The target is phenylacetate-CoA oxygenase subunit PaaJ.

Target sequence: MTRSPAQRRPAPARARGEAAPDEGYAGLARVQRVAAAVVDPEIPVLTLEDLGVLRGVERRKGRIVVQITPTYTGCPATHAIRLAVEAALAEAGFADAVVETVLSPPWSTDQITDEGRRKLQAYGIAPPPRGARARTLFGSETVACPRCGATETTRISEFGSTPCKALWRCGRCAEPFDYFKCL

Starting minibinder sequence: QSSQERILSSLLRIIRRVKRGASSGRMKRALRRYKRKFIELTRMYLAMGLISRRAARRFIRLVRAV

Computed backbone of the complex, before any changes:
Amino acid sequence: MTRSPAQRRPAPARARGEAAPDEGYAGLARVQRVAAAVVDPEIPVLTLEDLGVLRGVERRKGRIVVQITPTYTGCPATHAIRLAVEAALAEAGFADAVVETVLSPPWSTDQITDEGRRKLQAYGIAPPPRGARARTLFGSETVACPRCGATETTRISEFGSTPCKALWRCGRCAEPFDYFKCL
Amino acid sequence: QSSQERILSSLLRIIRRVKRGASSGRMKRALRRYKRKFIELTRMYLAMGLISRRAARRFIRLVRAV
Repeated sequence: MTRSPAQRRPAPARARGEAAPDEGYAGLARVQRVAAAVVDPEIPVLTLEDLGVLRGVERRKGRIVVQITPTYTGCPATHAIRLAVEAALAEAGFADAVVETVLSPPWSTDQITDEGRRKLQAYGIAPPPRGARARTLFGSETVACPRCGATETTRISEFGSTPCKALWRCGRCAEPFDYFKCL
Repeated sequence: QSSQERILSSLLRIIRRVKRGASSGRMKRALRRYKRKFIELTRMYLAMGLISRRAARRFIRLVRAV
């Protein structure tokens, strides 16, 4: 320990490419926080944490690797998410970080957090049901209007503004709304 | 404006923020990579018919100006 300002401080003067105190566990924790806070470009009311697509962060051969699980492989949404995460990490000082897509275990709508579901509802997007309810409906879904709660709703289109959404209309309040479909 | 144009606009704003903070060679190389990925995404939307040719040209021009 060598320094008068704080025997607890790291050495001064850092070369470009060496982020101060982000080595080891602390650096990975910061990367995870930055990545988790990135909003989904397709559903910007949700962060990646809300959506449950952030699988993990590790250092591999000296490089930080952020792992995401796509909701659908080959979709432009995955490319948009990777770009958003890489750019956010670069802005936070992690320009060498890369984003990797992991396919196993697959993402499911059950991984959307309670906070994510609350945000969807508040924004007027009907959240998907958890687990067994989707299975028991066999493609005949009862979708509650996110505005008024009525179950008197009908599907207008299987596809909304993105592949992960469908367009519905409430029979009670006559409002159209998006439904976040199960995969 | 299509949802894909909104996505591109959002990503462009992020790339512009990276540009404003890019002072190192590493950051400038990362910026060039992000611009290439943005153009690739834009071309994917065009090839899928999700944005018009006019919109694709506009977004490519905008990101190249960053």

Every structure and binding outcome here was predicted by a model, and none was measured in the lab.

## Ile7Met

The first mutant changed Ile7, in the binder's first helix, which rested against the target's Pro41 and Glu42. The predicted verdict on Ile7Met was an impaired binder, so the starting design remained the reference, the best design so far.

Methionine kept Pro41 but traded Glu42 for the target's Ala80, and binder Arg26 stopped packing against target Asp96. The compact, branched isoleucine may have fitted better than a long, flexible chain.

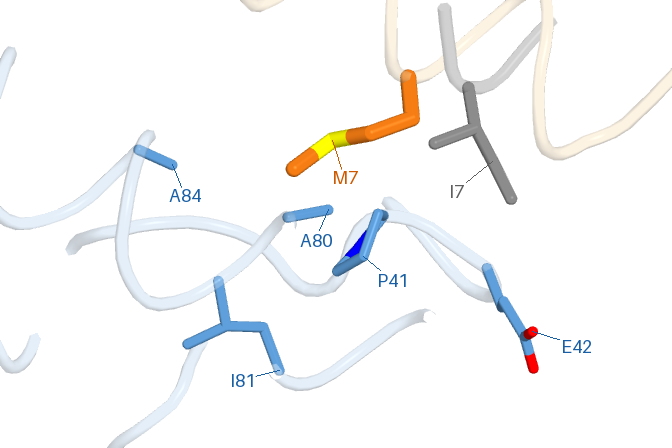
Ile7Met, with the old side chain in gray, the new one in orange and target residues, including Pro41, Glu42 and Ala80, in blue. Dashes in these pictures mark polar contacts in a single prediction; the text counts only contacts that most of the models share.

## Lys37Arg

Lys37, in the binder's second helix, formed a salt bridge with the target's Glu86. Following Lys37Arg, the modelled complex showed essentially unchanged binding, and the edit was not kept.

Arginine preserved the bridge and touched the target's Arg82, while binder Ile15 picked up target Leu83. Repulsion between the two arginines may have offset the extra packing.

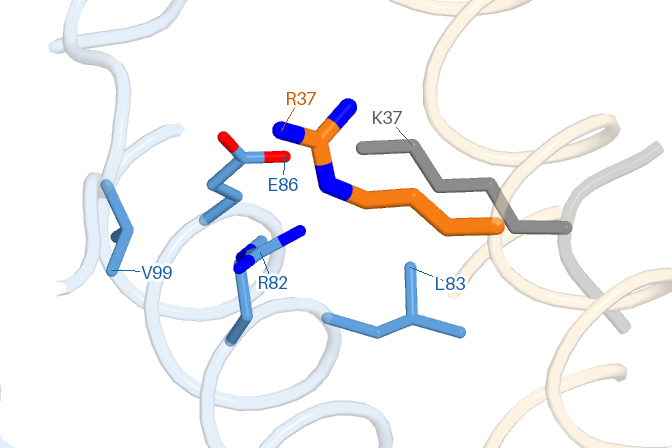
Lys37Arg beside the target's Arg82, Leu83 and Glu86.

## Leu41Phe

Further along the second helix, Leu41 sat against the target's Pro76 and Ala80. With Leu41Phe, the binder ranked below the reference in predicted binding.

The ring met the target's His79 and Leu83 instead. Binder Ile14 gained target Ala84, but binder Leu11, Arg26 and Tyr34 lost their packing against Ala84, Asp96 and Ala90, respectively. The added bulk probably disturbed the fit well beyond its own site.

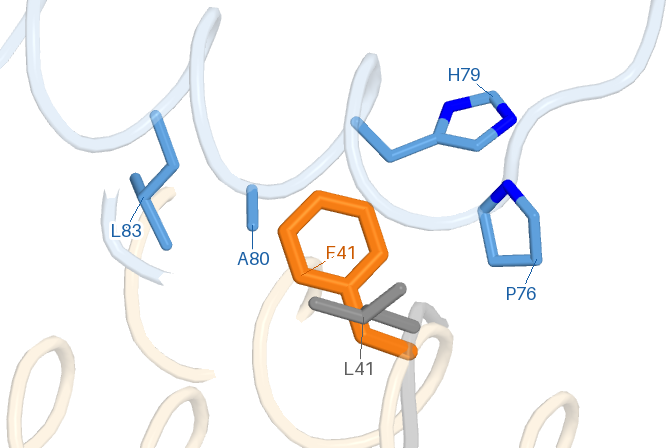
Leu41Phe with the target's Pro76, His79, Ala80 and Leu83.

## Val18Trp

Val18, in the first helix, touched the target's Ala87. Val18Trp left the design a weaker binder in the prediction.

Tryptophan lay against the target's Ala90 instead, and binder Lys37 added packing against target Glu86. Alanines on a helix offer a shallow surface, which may not have accommodated so large a ring without the binder shifting.

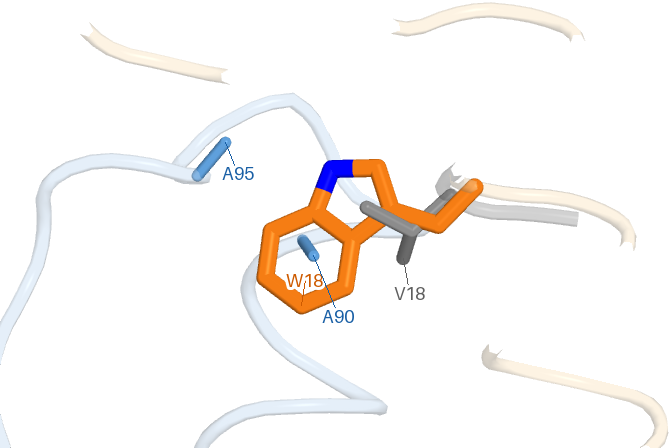
Val18Trp near the target's Ala90 and Ala95, with the old binder overlaid on the new pose.

## Tyr34Glu

Tyr34, in the second helix, lay across the target's Leu83, Glu86, Ala87 and Ala90 and hydrogen-bonded to the backbone of Glu86. The computed effect of Tyr34Glu was far weaker binding.

The model could no longer place the binder reliably. The edit removed a broad aromatic surface and would have put a negative charge near Glu86, and either change could have contributed.

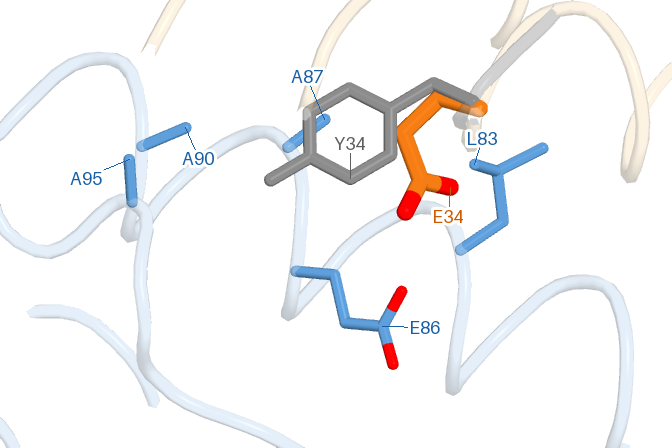
Tyr34Glu overlaid on the earlier design's pose, with the target's Leu83, Glu86, Ala87 and Ala90.

## Arg17Tyr

In the first helix, Arg17 leaned on the target's Glu91 and formed a salt bridge with it. For Arg17Tyr, the predicted verdict was a severely impaired binder.

No trustworthy arrangement of the complex emerged. Tyrosine can offer packing but has no positive charge, which suggests that the pairing with Glu91 mattered.

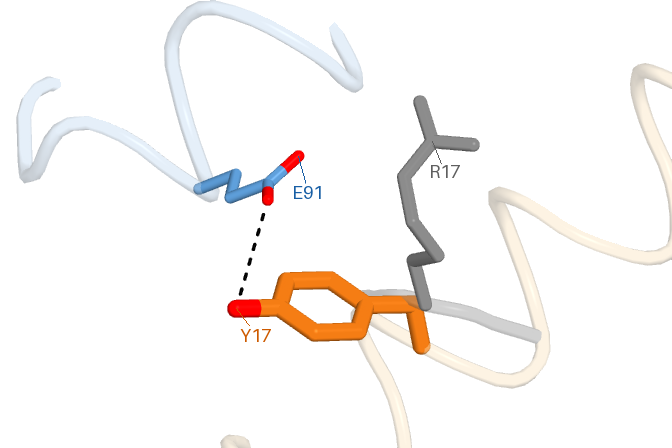
Arg17Tyr and the target's Glu91.

## Ser3Met

Near the start of the first helix, Ser3 touched the target's Ser161 and hydrogen-bonded to its backbone. Following Ser3Met, the complex showed improved predicted binding, and this mutant became the reference.

Methionine gave up Ser161 and settled against the target's Glu42 and Thr162, while binder Val18 gained target Glu91. The new packing may have helped, but so may replacing serine, a relatively poor helix former.

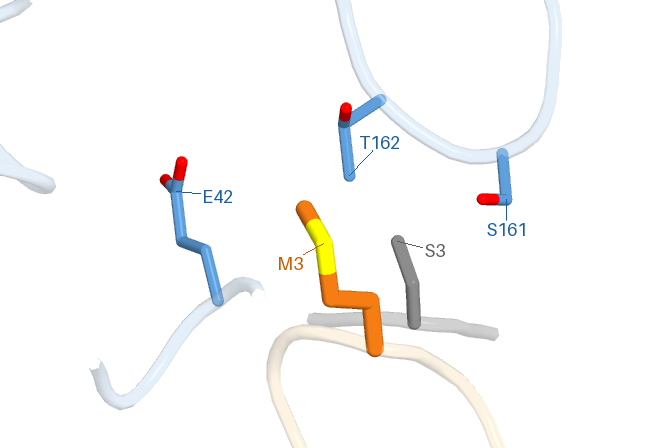
Ser3Met among the target's Glu42, Ser161 and Thr162.

## Phe38Val

In the new reference, Phe38 on the second helix only grazed the target's Leu83. With Phe38Val, the binder was predicted to rank far below the reference.

Its position on the target became uncertain, a larger effect than that light contact would explain. The ring may also have supported the binder's own fold, and valine is less suited to a helix.

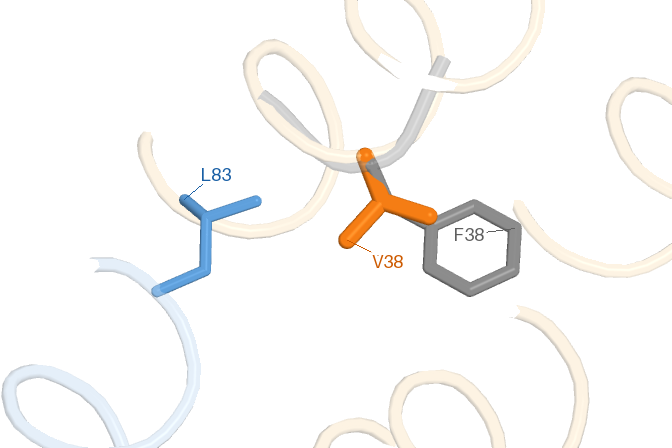
Phe38Val next to the target's Leu83.

## Leu41Ala

This mutant shortened Leu41, the second-helix residue that met the target's Pro76 and Ala80. Leu41Ala left the design a much weaker binder in the model.

There was no dependable pose to inspect. Alanine's single methyl group probably could not reach the nonpolar surface that leucine had covered.

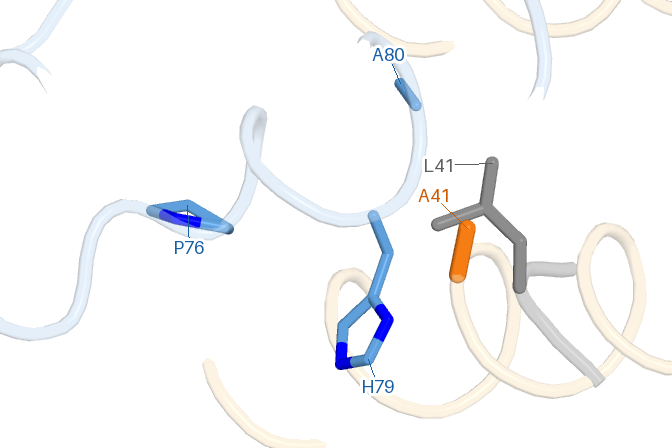
Leu41Ala with the target's Pro76, His79 and Ala80.

## Arg33Val

Arg33, in the second helix, hydrogen-bonded to the backbone of Ala95 in a target loop. The predicted effect of Arg33Val was that binding got neither clearly stronger nor weaker, and arginine stayed.

Valine made no lasting contact with the target, so the hydrogen bond appeared dispensable, at least in this design.

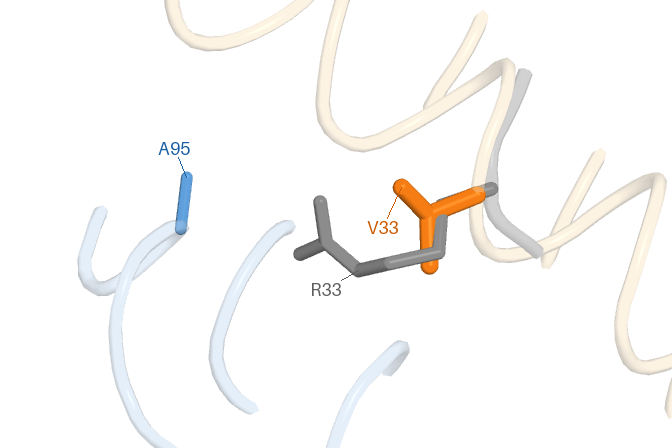
Arg33Val near the target's Ala95.

## Ile14Ala

Ile14, in the first helix, pressed against the target's Ala87. The computed verdict on Ile14Ala was an improved binder, and it became the reference, carrying both Met3 and Ala14.

Alanine only brushed Ala87, and binder Val18 lost its contact with target Glu91, so the contacts did not explain the gain. A smaller side chain may have eased crowding, or alanine may have steadied the helix.

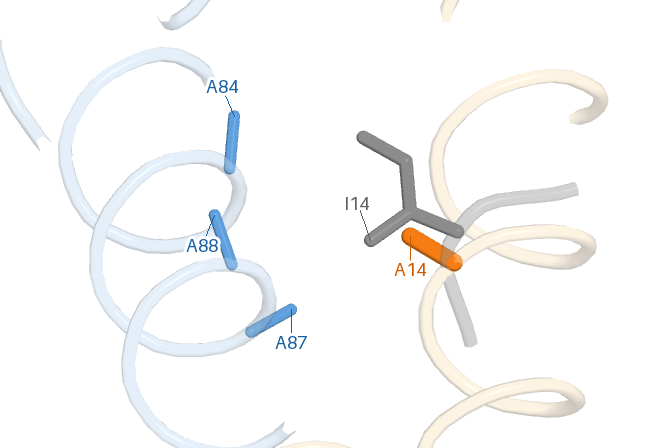
Ile14Ala with the target's Ala84, Ala87 and Ala88.

## Arg33Glu

The binder's Arg33 still held its hydrogen bond to the backbone of target Ala95, and this edit reversed its charge. Following Arg33Glu, the modelled complex showed greatly impaired binding.

Glutamate found no stable partner on the target, but neither had valine, so the lost bond alone seemed an unlikely cause. Repulsion from acidic target residues such as Asp96 may have played a part.

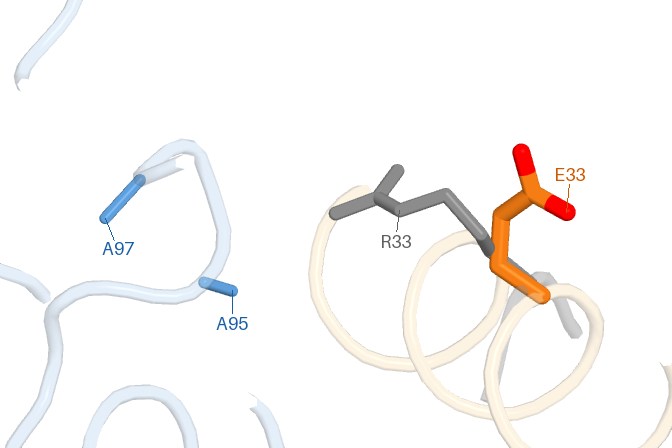
Arg33Glu beside the target's Ala95 and Ala97.

## Met3His

Met3, in the first helix, lay against the target's Glu42 and Thr162. With Met3His, the binder ranked alongside the reference in predicted binding, and methionine was retained.

Histidine had no persistent target contact. That cast doubt on packing as the reason Ser3Met helped, since the benefit may have come largely from replacing serine.

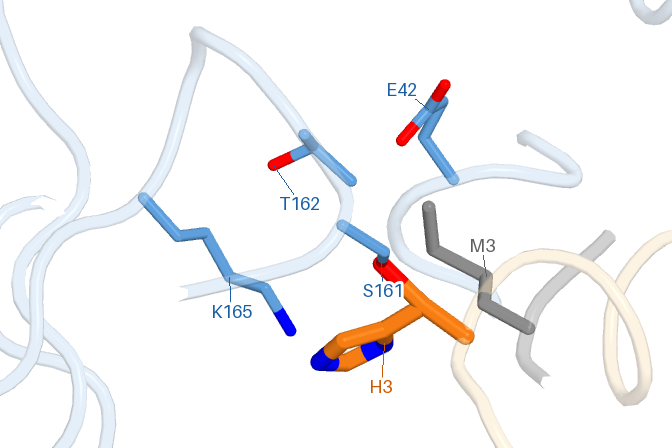
Met3His with the target's Glu42, Ser161, Thr162 and Lys165.

## Arg33Leu

Here leucine replaced the second helix's Arg33, the hydrogen-bond partner of the target's Ala95 backbone. Arg33Leu left the design a far weaker predicted binder.

The model could not settle on a bound position. Charge repulsion could not explain this, and the contacts did not show why valine had been tolerated. Valine was tried before Ile14Ala, however, so the newer reference may have depended more on Arg33.

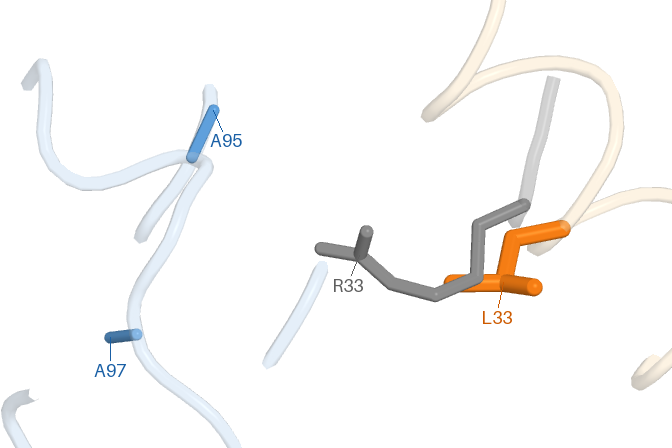
Arg33Leu beside the target's Ala95 and Ala97.

## Gly21Lys

Gly21, late in the first helix, had no consistent contact with the target. The expected effect of Gly21Lys was that binding stayed about the same, so the reference kept glycine.

Lysine reached the target's Glu91 and hydrogen-bonded to its backbone. The cost of holding a long, flexible side chain in place may have cancelled that gain.

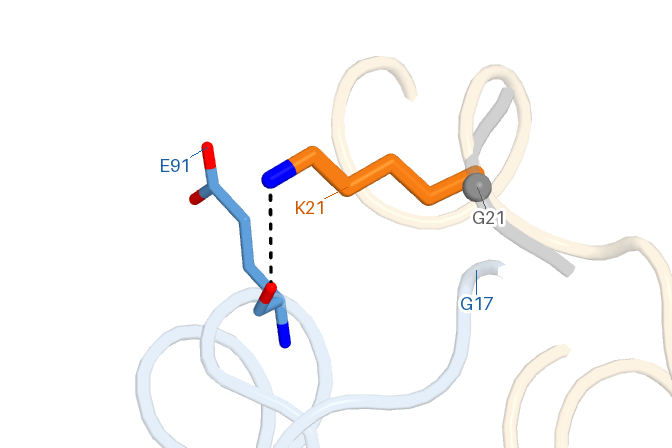
Gly21Lys with the target's Gly17 and Glu91.

## Arg26His

Early in the second helix, Arg26 rested on the target's Asp96. The predicted verdict on Arg26His was a roughly equivalent binder, and the edit was not carried forward.

Histidine touched the target's Ala95 and Asp96 and hydrogen-bonded to the latter. These interactions may have made up for losing arginine's positive charge near an acidic residue.

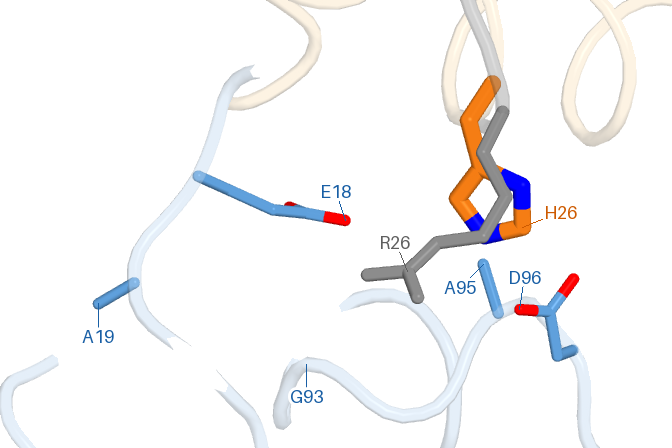
Arg26His near the target's Gly93, Ala95 and Asp96.

## Leu41Gly

In this reference, the binder's Leu41 contacted the target's Pro76, His79 and Ala80. With Leu41Gly, the binder fell far below the reference in predicted binding.

As with alanine, no reliable pose was found. Losing leucine's nonpolar bulk was the likely shared cause, and glycine may also have loosened the second helix.

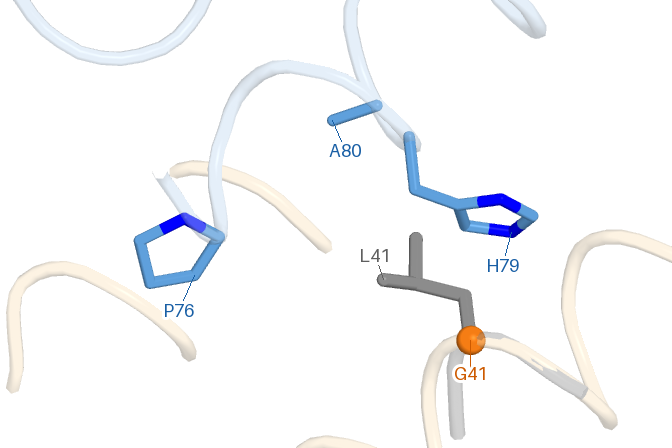
Leu41Gly with the target's Pro76, His79 and Ala80.

## Phe38Ile

Phe38, in the second helix, now sat against the target's Leu83. Phe38Ile left the design a much weaker binder in the computation.

The bound arrangement was again uncertain. Isoleucine and valine are both hydrophobic, but both branch close to the backbone and lack a flat ring, so shape probably mattered here.

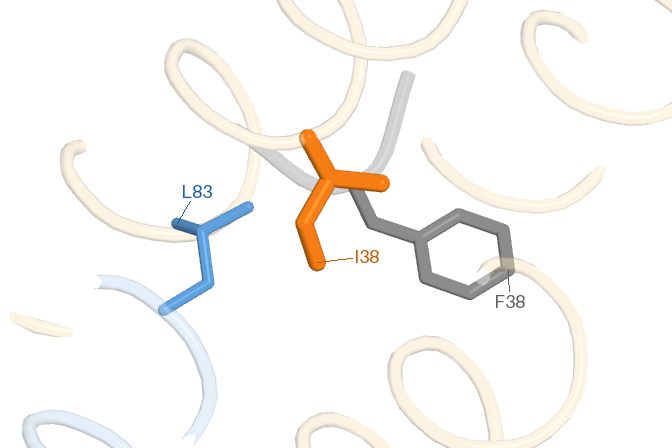
Phe38Ile next to the target's Leu83.

## What this target wants

The best design overall carried Ser3Met and Ile14Ala. It ranked far above the start in predicted binding, and its interface was modelled with confidence.

Final sequence: QSMQERILSSLLRAIRRVKRGASSGRMKRALRRYKRKFIELTRMYLAMGLISRRAARRFIRLVRAV

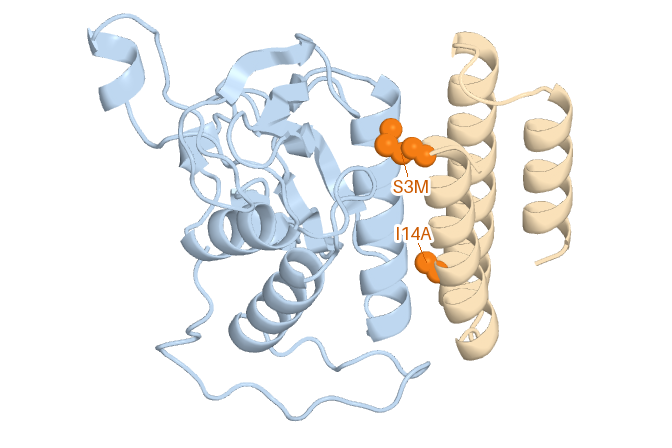
The whole final complex, with the target in pale blue, the binder in pale orange and the side chains changed by Ser3Met and Ile14Ala as orange spheres.

The predictions favor a closely fitted, largely nonpolar face against the target's helical stretch from Pro76 to Ala90. On the binder, that means tyrosine at 34, phenylalanine at 38 and leucine at 41, where both larger and smaller replacements fared worse. Binder Leu11, Met27, Met44, Tyr45 and Met48 also line this face, although no edit tested them. On the first helix, the predictions prefer isoleucine at 7, valine at 18 and a small alanine at 14. At position 3, methionine outranked serine, and histidine did about as well as methionine.

Around that face, they favor positive charge near the target's acidic residues: binder Arg17 for Glu91, and lysine or arginine at 37 for Glu86. Arginine is the safest choice at binder position 33, while 21 and 26 each tolerated the polar replacement tried.

They argue against glutamate at binder positions 33 and 34, leucine at 33, tyrosine at 17, bulky rings at 18 and 41, tiny residues at 41, and valine or isoleucine at 38. Added contacts alone were a poor guide to better predicted binding.